Design review of a helical minibinder against Ribonuclease VapC

A tryptophan in a loop was the most distinctive residue of this site on Ribonuclease VapC from Verrucomicrobiota. Around it lay helical leucines and alanines, with an arginine, a histidine and glutamines adding polar character. The structures and binding outcomes described here all came from prediction, and none was measured.

Target sequence: MILDTNALSALCAHDAAILQQLRRPETAQPWLCFVCLGEYRNGLLNSTRSEQPLATLEQLCSAWGTLHSDDVTVTHYAEIAHQLRVSGRPIPTNDIWIAALARQHAMPILSRDRHFDFVEGIRRLEW

Starting binder, 64 residues: SRIEREARRLKKKLRELEKQYDEAKAEYHKSGDKKEKKELKKEILRLPFQIIVTKFALKRVEAQ

This is the structural model for those sequences.
Amino acid sequence: MILDTNALSALCAHDAAILQQLRRPETAQPWLCFVCLGEYRNGLLNSTRSEQPLATLEQLCSAWGTLHSDDVTVTHYAEIAHQLRVSGRPIPTNDIWIAALARQHAMPILSRDRHFDFVEGIRRLEW
Amino acid sequence: SRIEREARRLKKKLRELEKQYDEAKAEYHKSGDKKEKKELKKEILRLPFQIIVTKFALKRVEAQ
């Protein structure tokens, strides 16, 4: 499963709900993605106390896998962006990239954002 | 092999973390000392993150 940016932020903050979700025995392998890392690091640039959150993030990146874009991702992005436009259901551009990775790898997205429910061919898991 | 050694390291670390977590919870339940309970509570809140990080690091290594 792929974490969205809010799920990643909650995990780095040791949020009890996401930790409980990830401790379930049947939980699929979590993945970071380049979109969420970029958004999270950008958010930390606005903080005067970024040393500990950056160290936590580096621990996760070192221990877990990160998904990056490729030519297949681009194809999924274009199809999803087109589908959302013609259905009148726009979502933020970064969420389209996350959805493209989820569809490419047949992975659900761990997210509380219902925008992902508009995307055909993906699943959303709440936490 | 290198992968097998890393998996053994992570399994050992995971077992140690789970034991620490179980012990901290058991001691918290037994304790009548407010200062001891406060210190144990810090561990009970910290250990789940380390357990999750280690659990999925191990699963990734085992999938290689």

The starting binder engaged mainly through its second helix. Its F49 lay against the target's L11, H14, L19, T56 and L60, while its I52, F56 and R60 gathered around the tryptophan, W64. From the first helix, E18 and Y21 met the target's R23. Each round made substitutions in the best design so far and was compared with it.

Once Q50K and V53F were introduced in round 1, the predicted interaction weakened. The binder's Q50 had hydrogen-bonded to the target's Q59, whereas lysine found no lasting partner. Phenylalanine at 53 extended valine's contact with Q59 to the target's L60 and A63, but the binder's A57 came away from A63. The ring may have crowded its neighbour, and the pair was dropped.

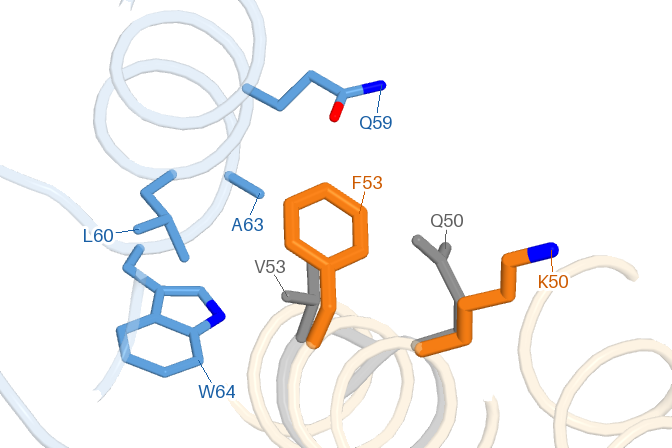
V53F and Q50K beside the target's Q59, L60, A63 and W64, with old side chains gray, new ones orange and target residues blue. Only one of the repeated predictions is pictured each time, with dashes for its possible hydrogen bonds; some don't hold up in repeat predictions, and the text doesn't count them.

Introduced in round 2, I51E and F56D gave a severely compromised predicted affinity. No reliable binding arrangement emerged. The binder's I51 had only grazed the target's R23, but F56 had nestled among the target's L22, T27, Q29, P30 and W64. Replacing that ring with a small charged group, which is costly to bury, was the likelier cause.

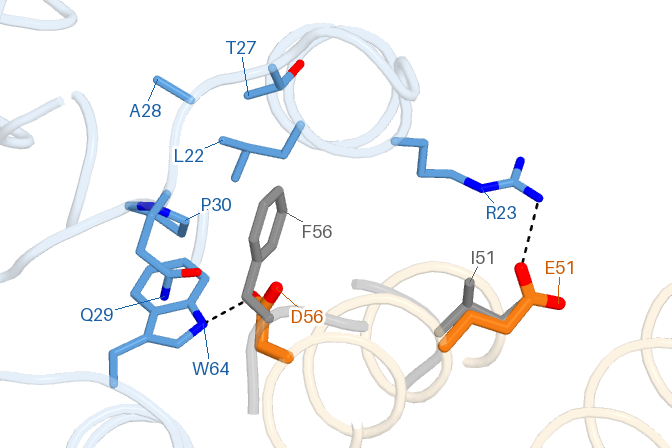
F56D and I51E with the target's L22, R23, T27, Q29, P30 and W64.

When introduced in round 3, Y21D and R60M had little effect on predicted binding. Aspartate gave up tyrosine's contact with the target's R23, and the binder's E18 lost its salt bridge there. Methionine kept arginine's contact with the target's W64 and added Q29, W31 and G65. Gains and losses may have cancelled, and the starting design stayed.

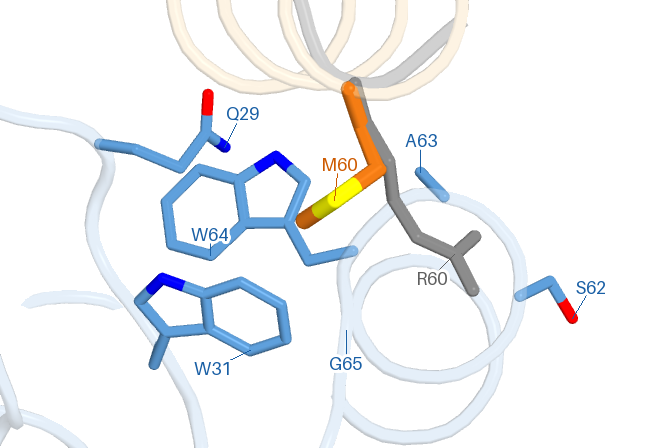
R60M with the target's Q29, W31, W64 and G65.

With I52L and F56I in round 4, the binder was predicted to hold the target far more loosely. It also sat differently. Position 52 moved from the target's L22, R23 and W64 to Q59 and L60, while position 56 left its pocket for H14 and L19. Both replacements were hydrophobic, which suggested that shape mattered as well as greasiness.

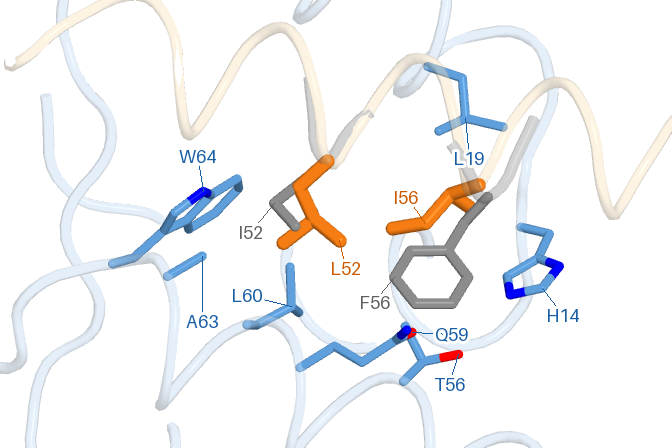
F56I and I52L with the target's H14, L19, Q59, L60 and W64, the old binder superimposed on the new pose.

Once Q50V and F56A were made in round 5, the modelled interaction weakened sharply. The binder could not be placed with confidence. Valine had no side-chain group to hydrogen-bond with the target's Q59, and alanine was presumably too small to fill the space beside the target's P30 and W64.

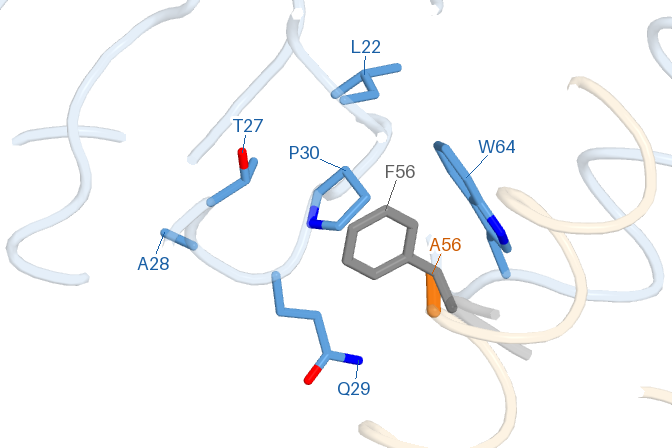
F56A with the target's L22, T27, Q29, P30 and W64.

In round 6, I52Y and R60V gave a much poorer predicted affinity. Again the docking was uncertain. Both original residues had touched the target's W64. Tyrosine may have been too bulky for isoleucine's place beside the target's L22, or valine too short to stand in for arginine, and the round could not separate these explanations.

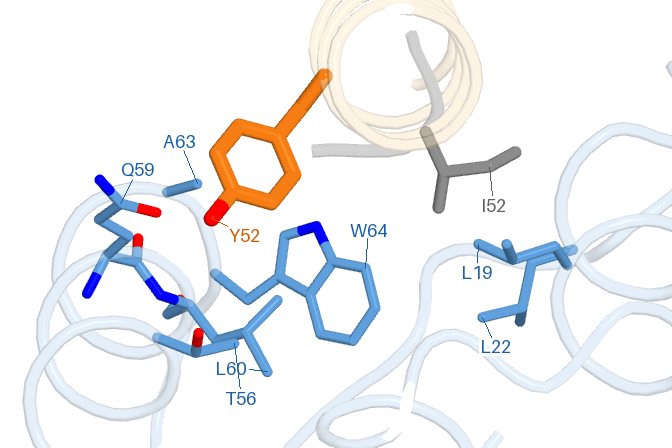
I52Y with the target's L19, L22, L60 and W64.

V53F and K59Y, introduced in round 7, impaired predicted binding. Tyrosine at 59, like lysine, only skimmed the target. Phenylalanine again reached the target's L60 and A63 and again the binder's A57 lost contact, while hydrogen bonds to the target's Q59, W64 and Q29 disappeared. A second setback with V53F suggested that a rigid ring fitted poorly here.

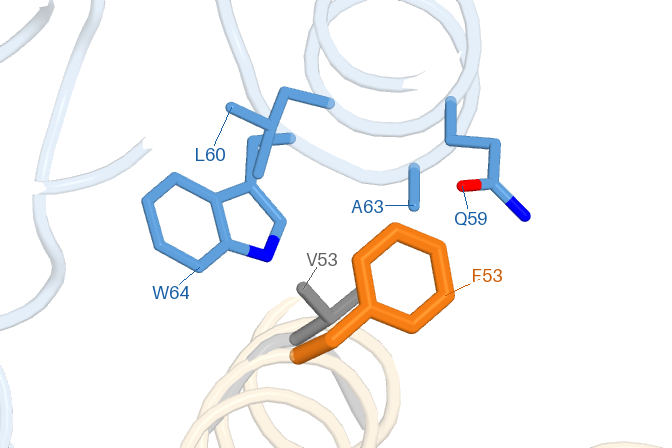
V53F with the target's Q59, L60, A63 and W64.

As for F49L and R60Y in round 8, the binder was expected to hold about as tightly as before. Leucine retained the target's L11, H14 and L19 but not T56 or L60. Tyrosine left the target's W64 and only brushed Q29, W31 and G65. The thinner contacts did not explain the unchanged outcome, and neither substitution was kept.

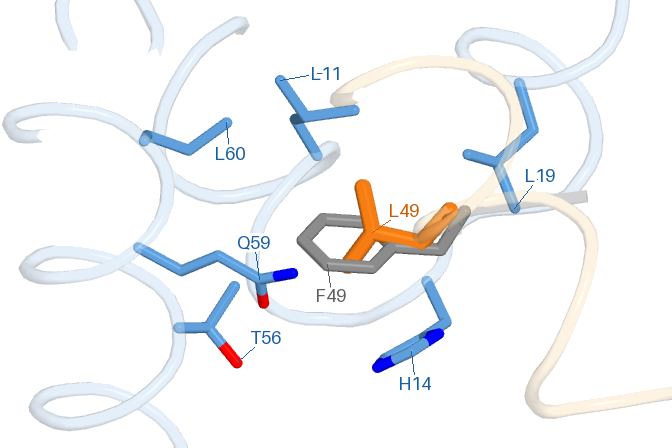
F49L with the target's L11, H14, L19, T56 and L60.

Once F49V and F56I were introduced in round 9, the predicted interaction became far weaker. No dependable complex formed in the model. The binder's two broadest contacts, one around the target's L11 and L19 and one beside W64, had both been handed to smaller, branched residues that probably could not cover those surfaces.

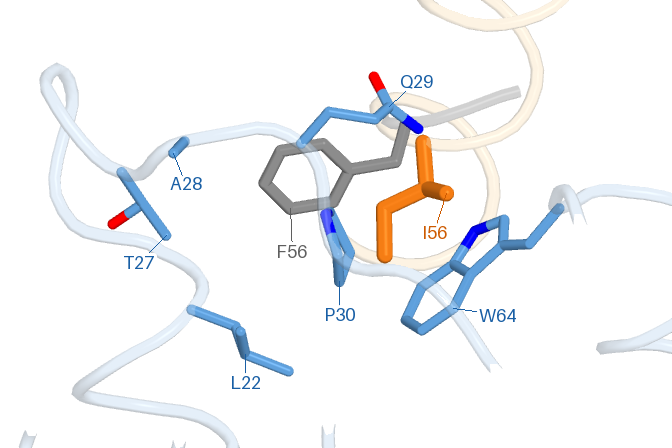
F56I with the target's L22, T27, Q29, P30 and W64, the variant superimposed on the earlier design's pose.

Introduced in round 10, F56N and R60K gave a greatly reduced predicted affinity. The binder's placement was unresolved. Lysine preserved the charge of the arginine that had lain on the target's W64, whereas asparagine offered a small polar amide in place of a broad ring. Suspicion fell on position 56, since every pair that altered it had fared very badly.

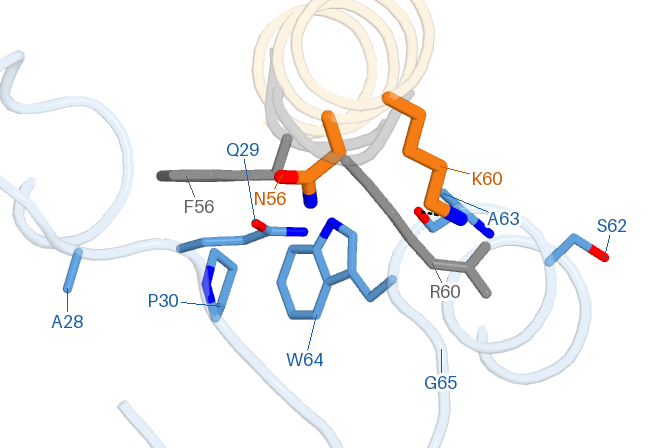
F56N and R60K with the target's Q29, P30, A63 and W64.

When introduced in round 11, Y21E and V53M improved predicted binding. Glutamate turned tyrosine's packing against the target's R23 into a salt bridge, taking over from the binder's E18. Methionine packed against the target's Q59, L60 and W64, perhaps bending to fit where phenylalanine could not. The binder's I51 settled against R23, and its K55 and K59 gained hydrogen bonds to the target backbone, though those from Q50 and F56 were lost. Credit could not be divided, and both substitutions passed into the new best design so far.

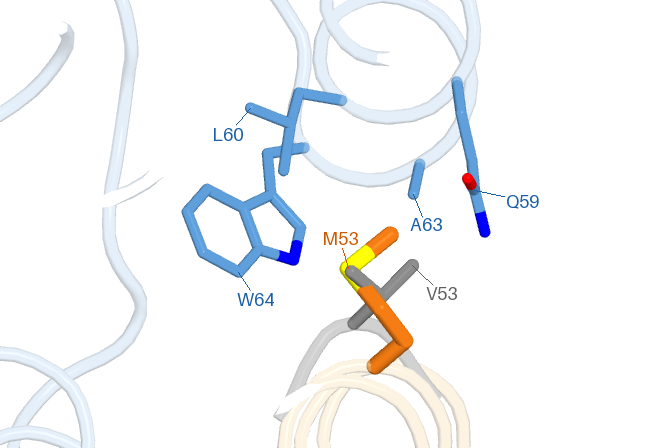
V53M with the target's Q59, L60, A63 and W64.

With E21R and R60E in round 12, the binder was predicted to bind much more loosely. It found no convincing position. Arginine at 21 replaced the salt bridge to the target's R23 with a like charge, which would be expected to repel. Glutamate could not donate the hydrogen bond that the binder's R60 had by then formed with the backbone of the target's A63.

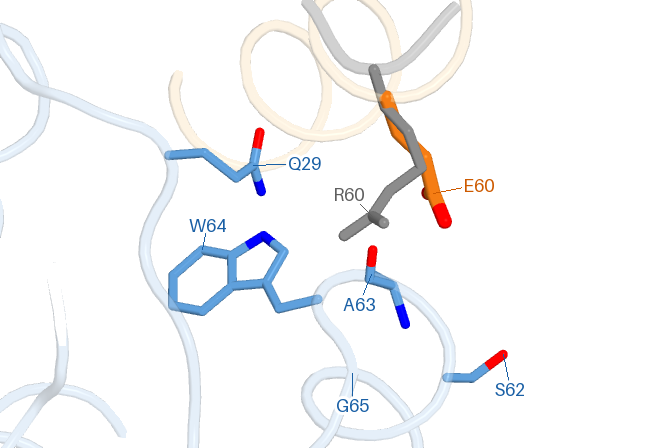
R60E with the target's Q29, A63, W64 and G65, the variant superimposed on the earlier design's pose.

Once E21N and R60N were made in round 13, the computed interaction weakened greatly. Asparagine at 21 made only glancing contact with the target's R23, and at 60 it lost the bond to A63 without finding another partner. The binder's E18 resumed its salt bridge, but its K25 brought a positive charge close to R23. Short, neutral side chains seemed unable to do either job.

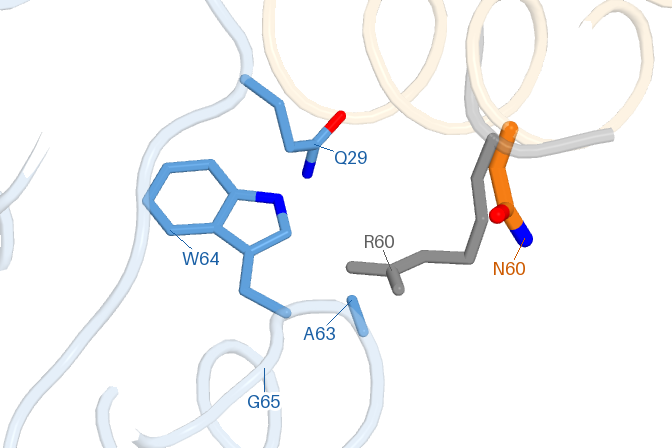
R60N with the target's Q29, A63, W64 and G65.

Introduced in round 14, P48S and A57F gave an improved predicted affinity. Proline had rested against the target's L19, whereas serine hydrogen-bonded to R23 and may also have eased the helix. Phenylalanine reached the target's A63, which alanine had ceased to touch. The binder's L45 gained the target's A16 and L19, and its R46 gained H14, although K55 lost hydrogen bonds and M53 stopped packing against W64. Both substitutions were carried forward, their separate contributions unknown.

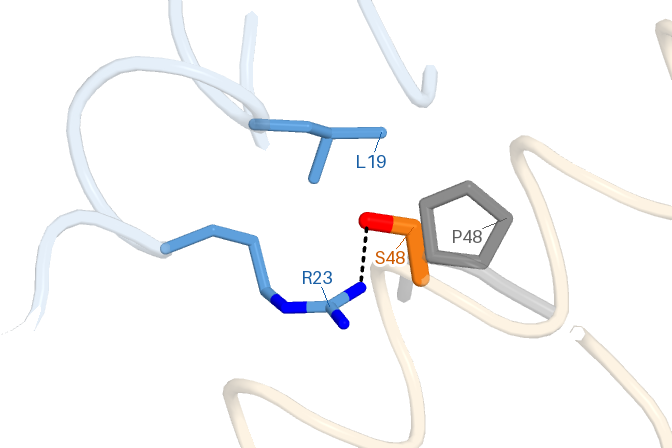
P48S with the target's L19 and R23.

L45F and K55M, introduced in round 15, greatly impaired predicted binding. Phenylalanine added the target's H14 to leucine's contacts with A16 and L19, and methionine leaned on R23, which lysine had scarcely touched. Other contacts were gained too, but the binder's M53 and F56 lost backbone hydrogen bonds to the target's W64 and Q29, and its F57 left A63. Extra bulk at the edge may have unseated the helix.

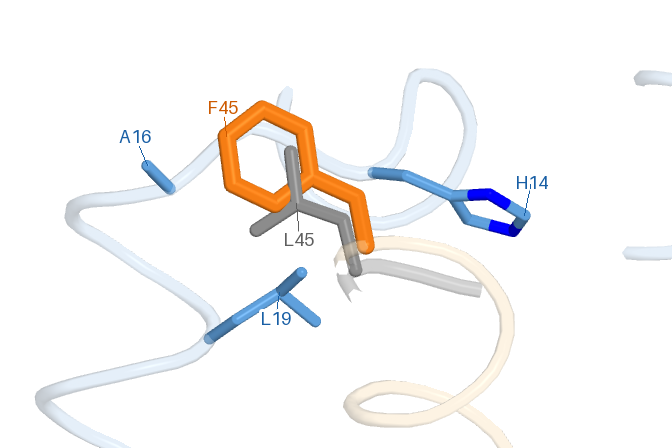
L45F with the target's H14, A16 and L19.

For L45S and F57M in round 16, the prediction was looser binding. Serine gave up leucine's packing against the target's A16 and L19, keeping only faint contact with H14 and L19. Methionine still touched the target's A63, but the binder's M53 came off L60. The loss of hydrophobic cover was a plausible cause, and the pair was discarded.

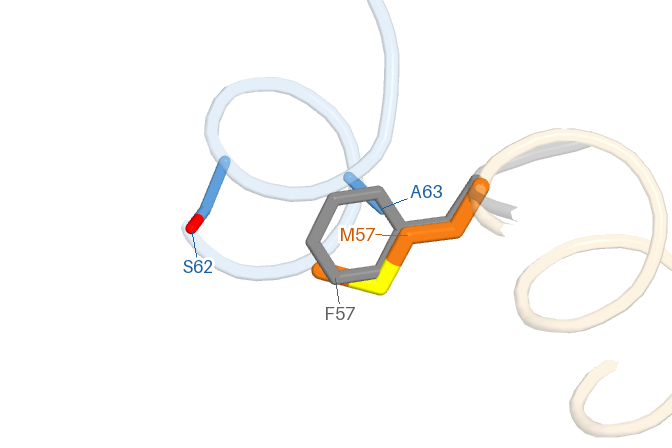
F57M with the target's S62 and A63.

Once M53V and E62K were introduced in round 17, the predicted interaction persisted essentially unaltered. Position 62 made no stable contact with either charge. Valine kept the backbone hydrogen bond to the target's W64 but shed methionine's packing on Q59, L60 and A63. The binder's R60 stopped packing against W64, while its Q50 regained the bond to Q59, perhaps compensating. Methionine appeared dispensable in this setting, though the best design so far was retained.

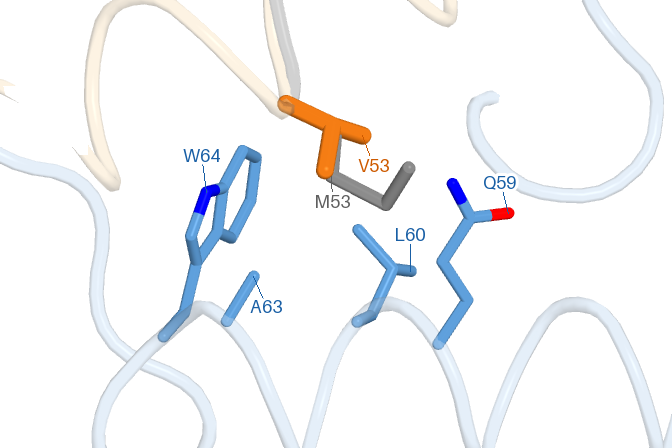
M53V with the target's Q59, L60, A63 and W64.

The best design overall came from round 14 and carried Y21E, P48S, V53M and A57F. It was predicted to bind far better than the starting design, with a confidently modelled interface.

Final sequence: SRIEREARRLKKKLRELEKQEDEAKAEYHKSGDKKEKKELKKEILRLSFQIIMTKFFLKRVEAQ

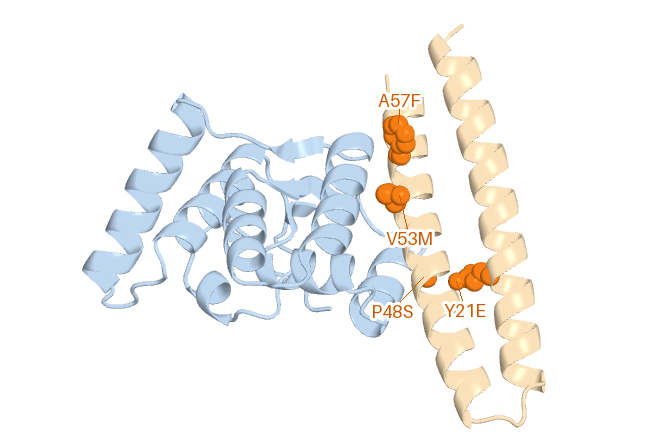
The whole final complex, with the target pale blue, the binder pale orange and side chains that differed from the start as orange spheres.

The predictions favored a hydrophobic helix face with polar partners for the target's R23, although paired substitutions made each single-position preference an inference. The clearest was for binder F56 beside the target's P30 and W64, supported by I52 against L19, L22 and W64. Binder position 49 suited phenylalanine or leucine over the target's L11, H14 and L19, with leucine at 45 covering A16 and L19. Methionine or valine served at 53, and phenylalanine at 57 covered the target's A63. The target's R23 was best met by glutamate at 21 and serine at 48. Arginine at 60 lay against the target's W64, though methionine and tyrosine appeared tolerable there on the starting design.

The predictions argued against smaller or polar replacements at binder position 56, a positive charge at 21, and short or acidic side chains at 60. They also disfavored aromatic rings at 45, 52 and 53, particularly where added packing came at the cost of backbone hydrogen bonds to the target's Q29 and W64.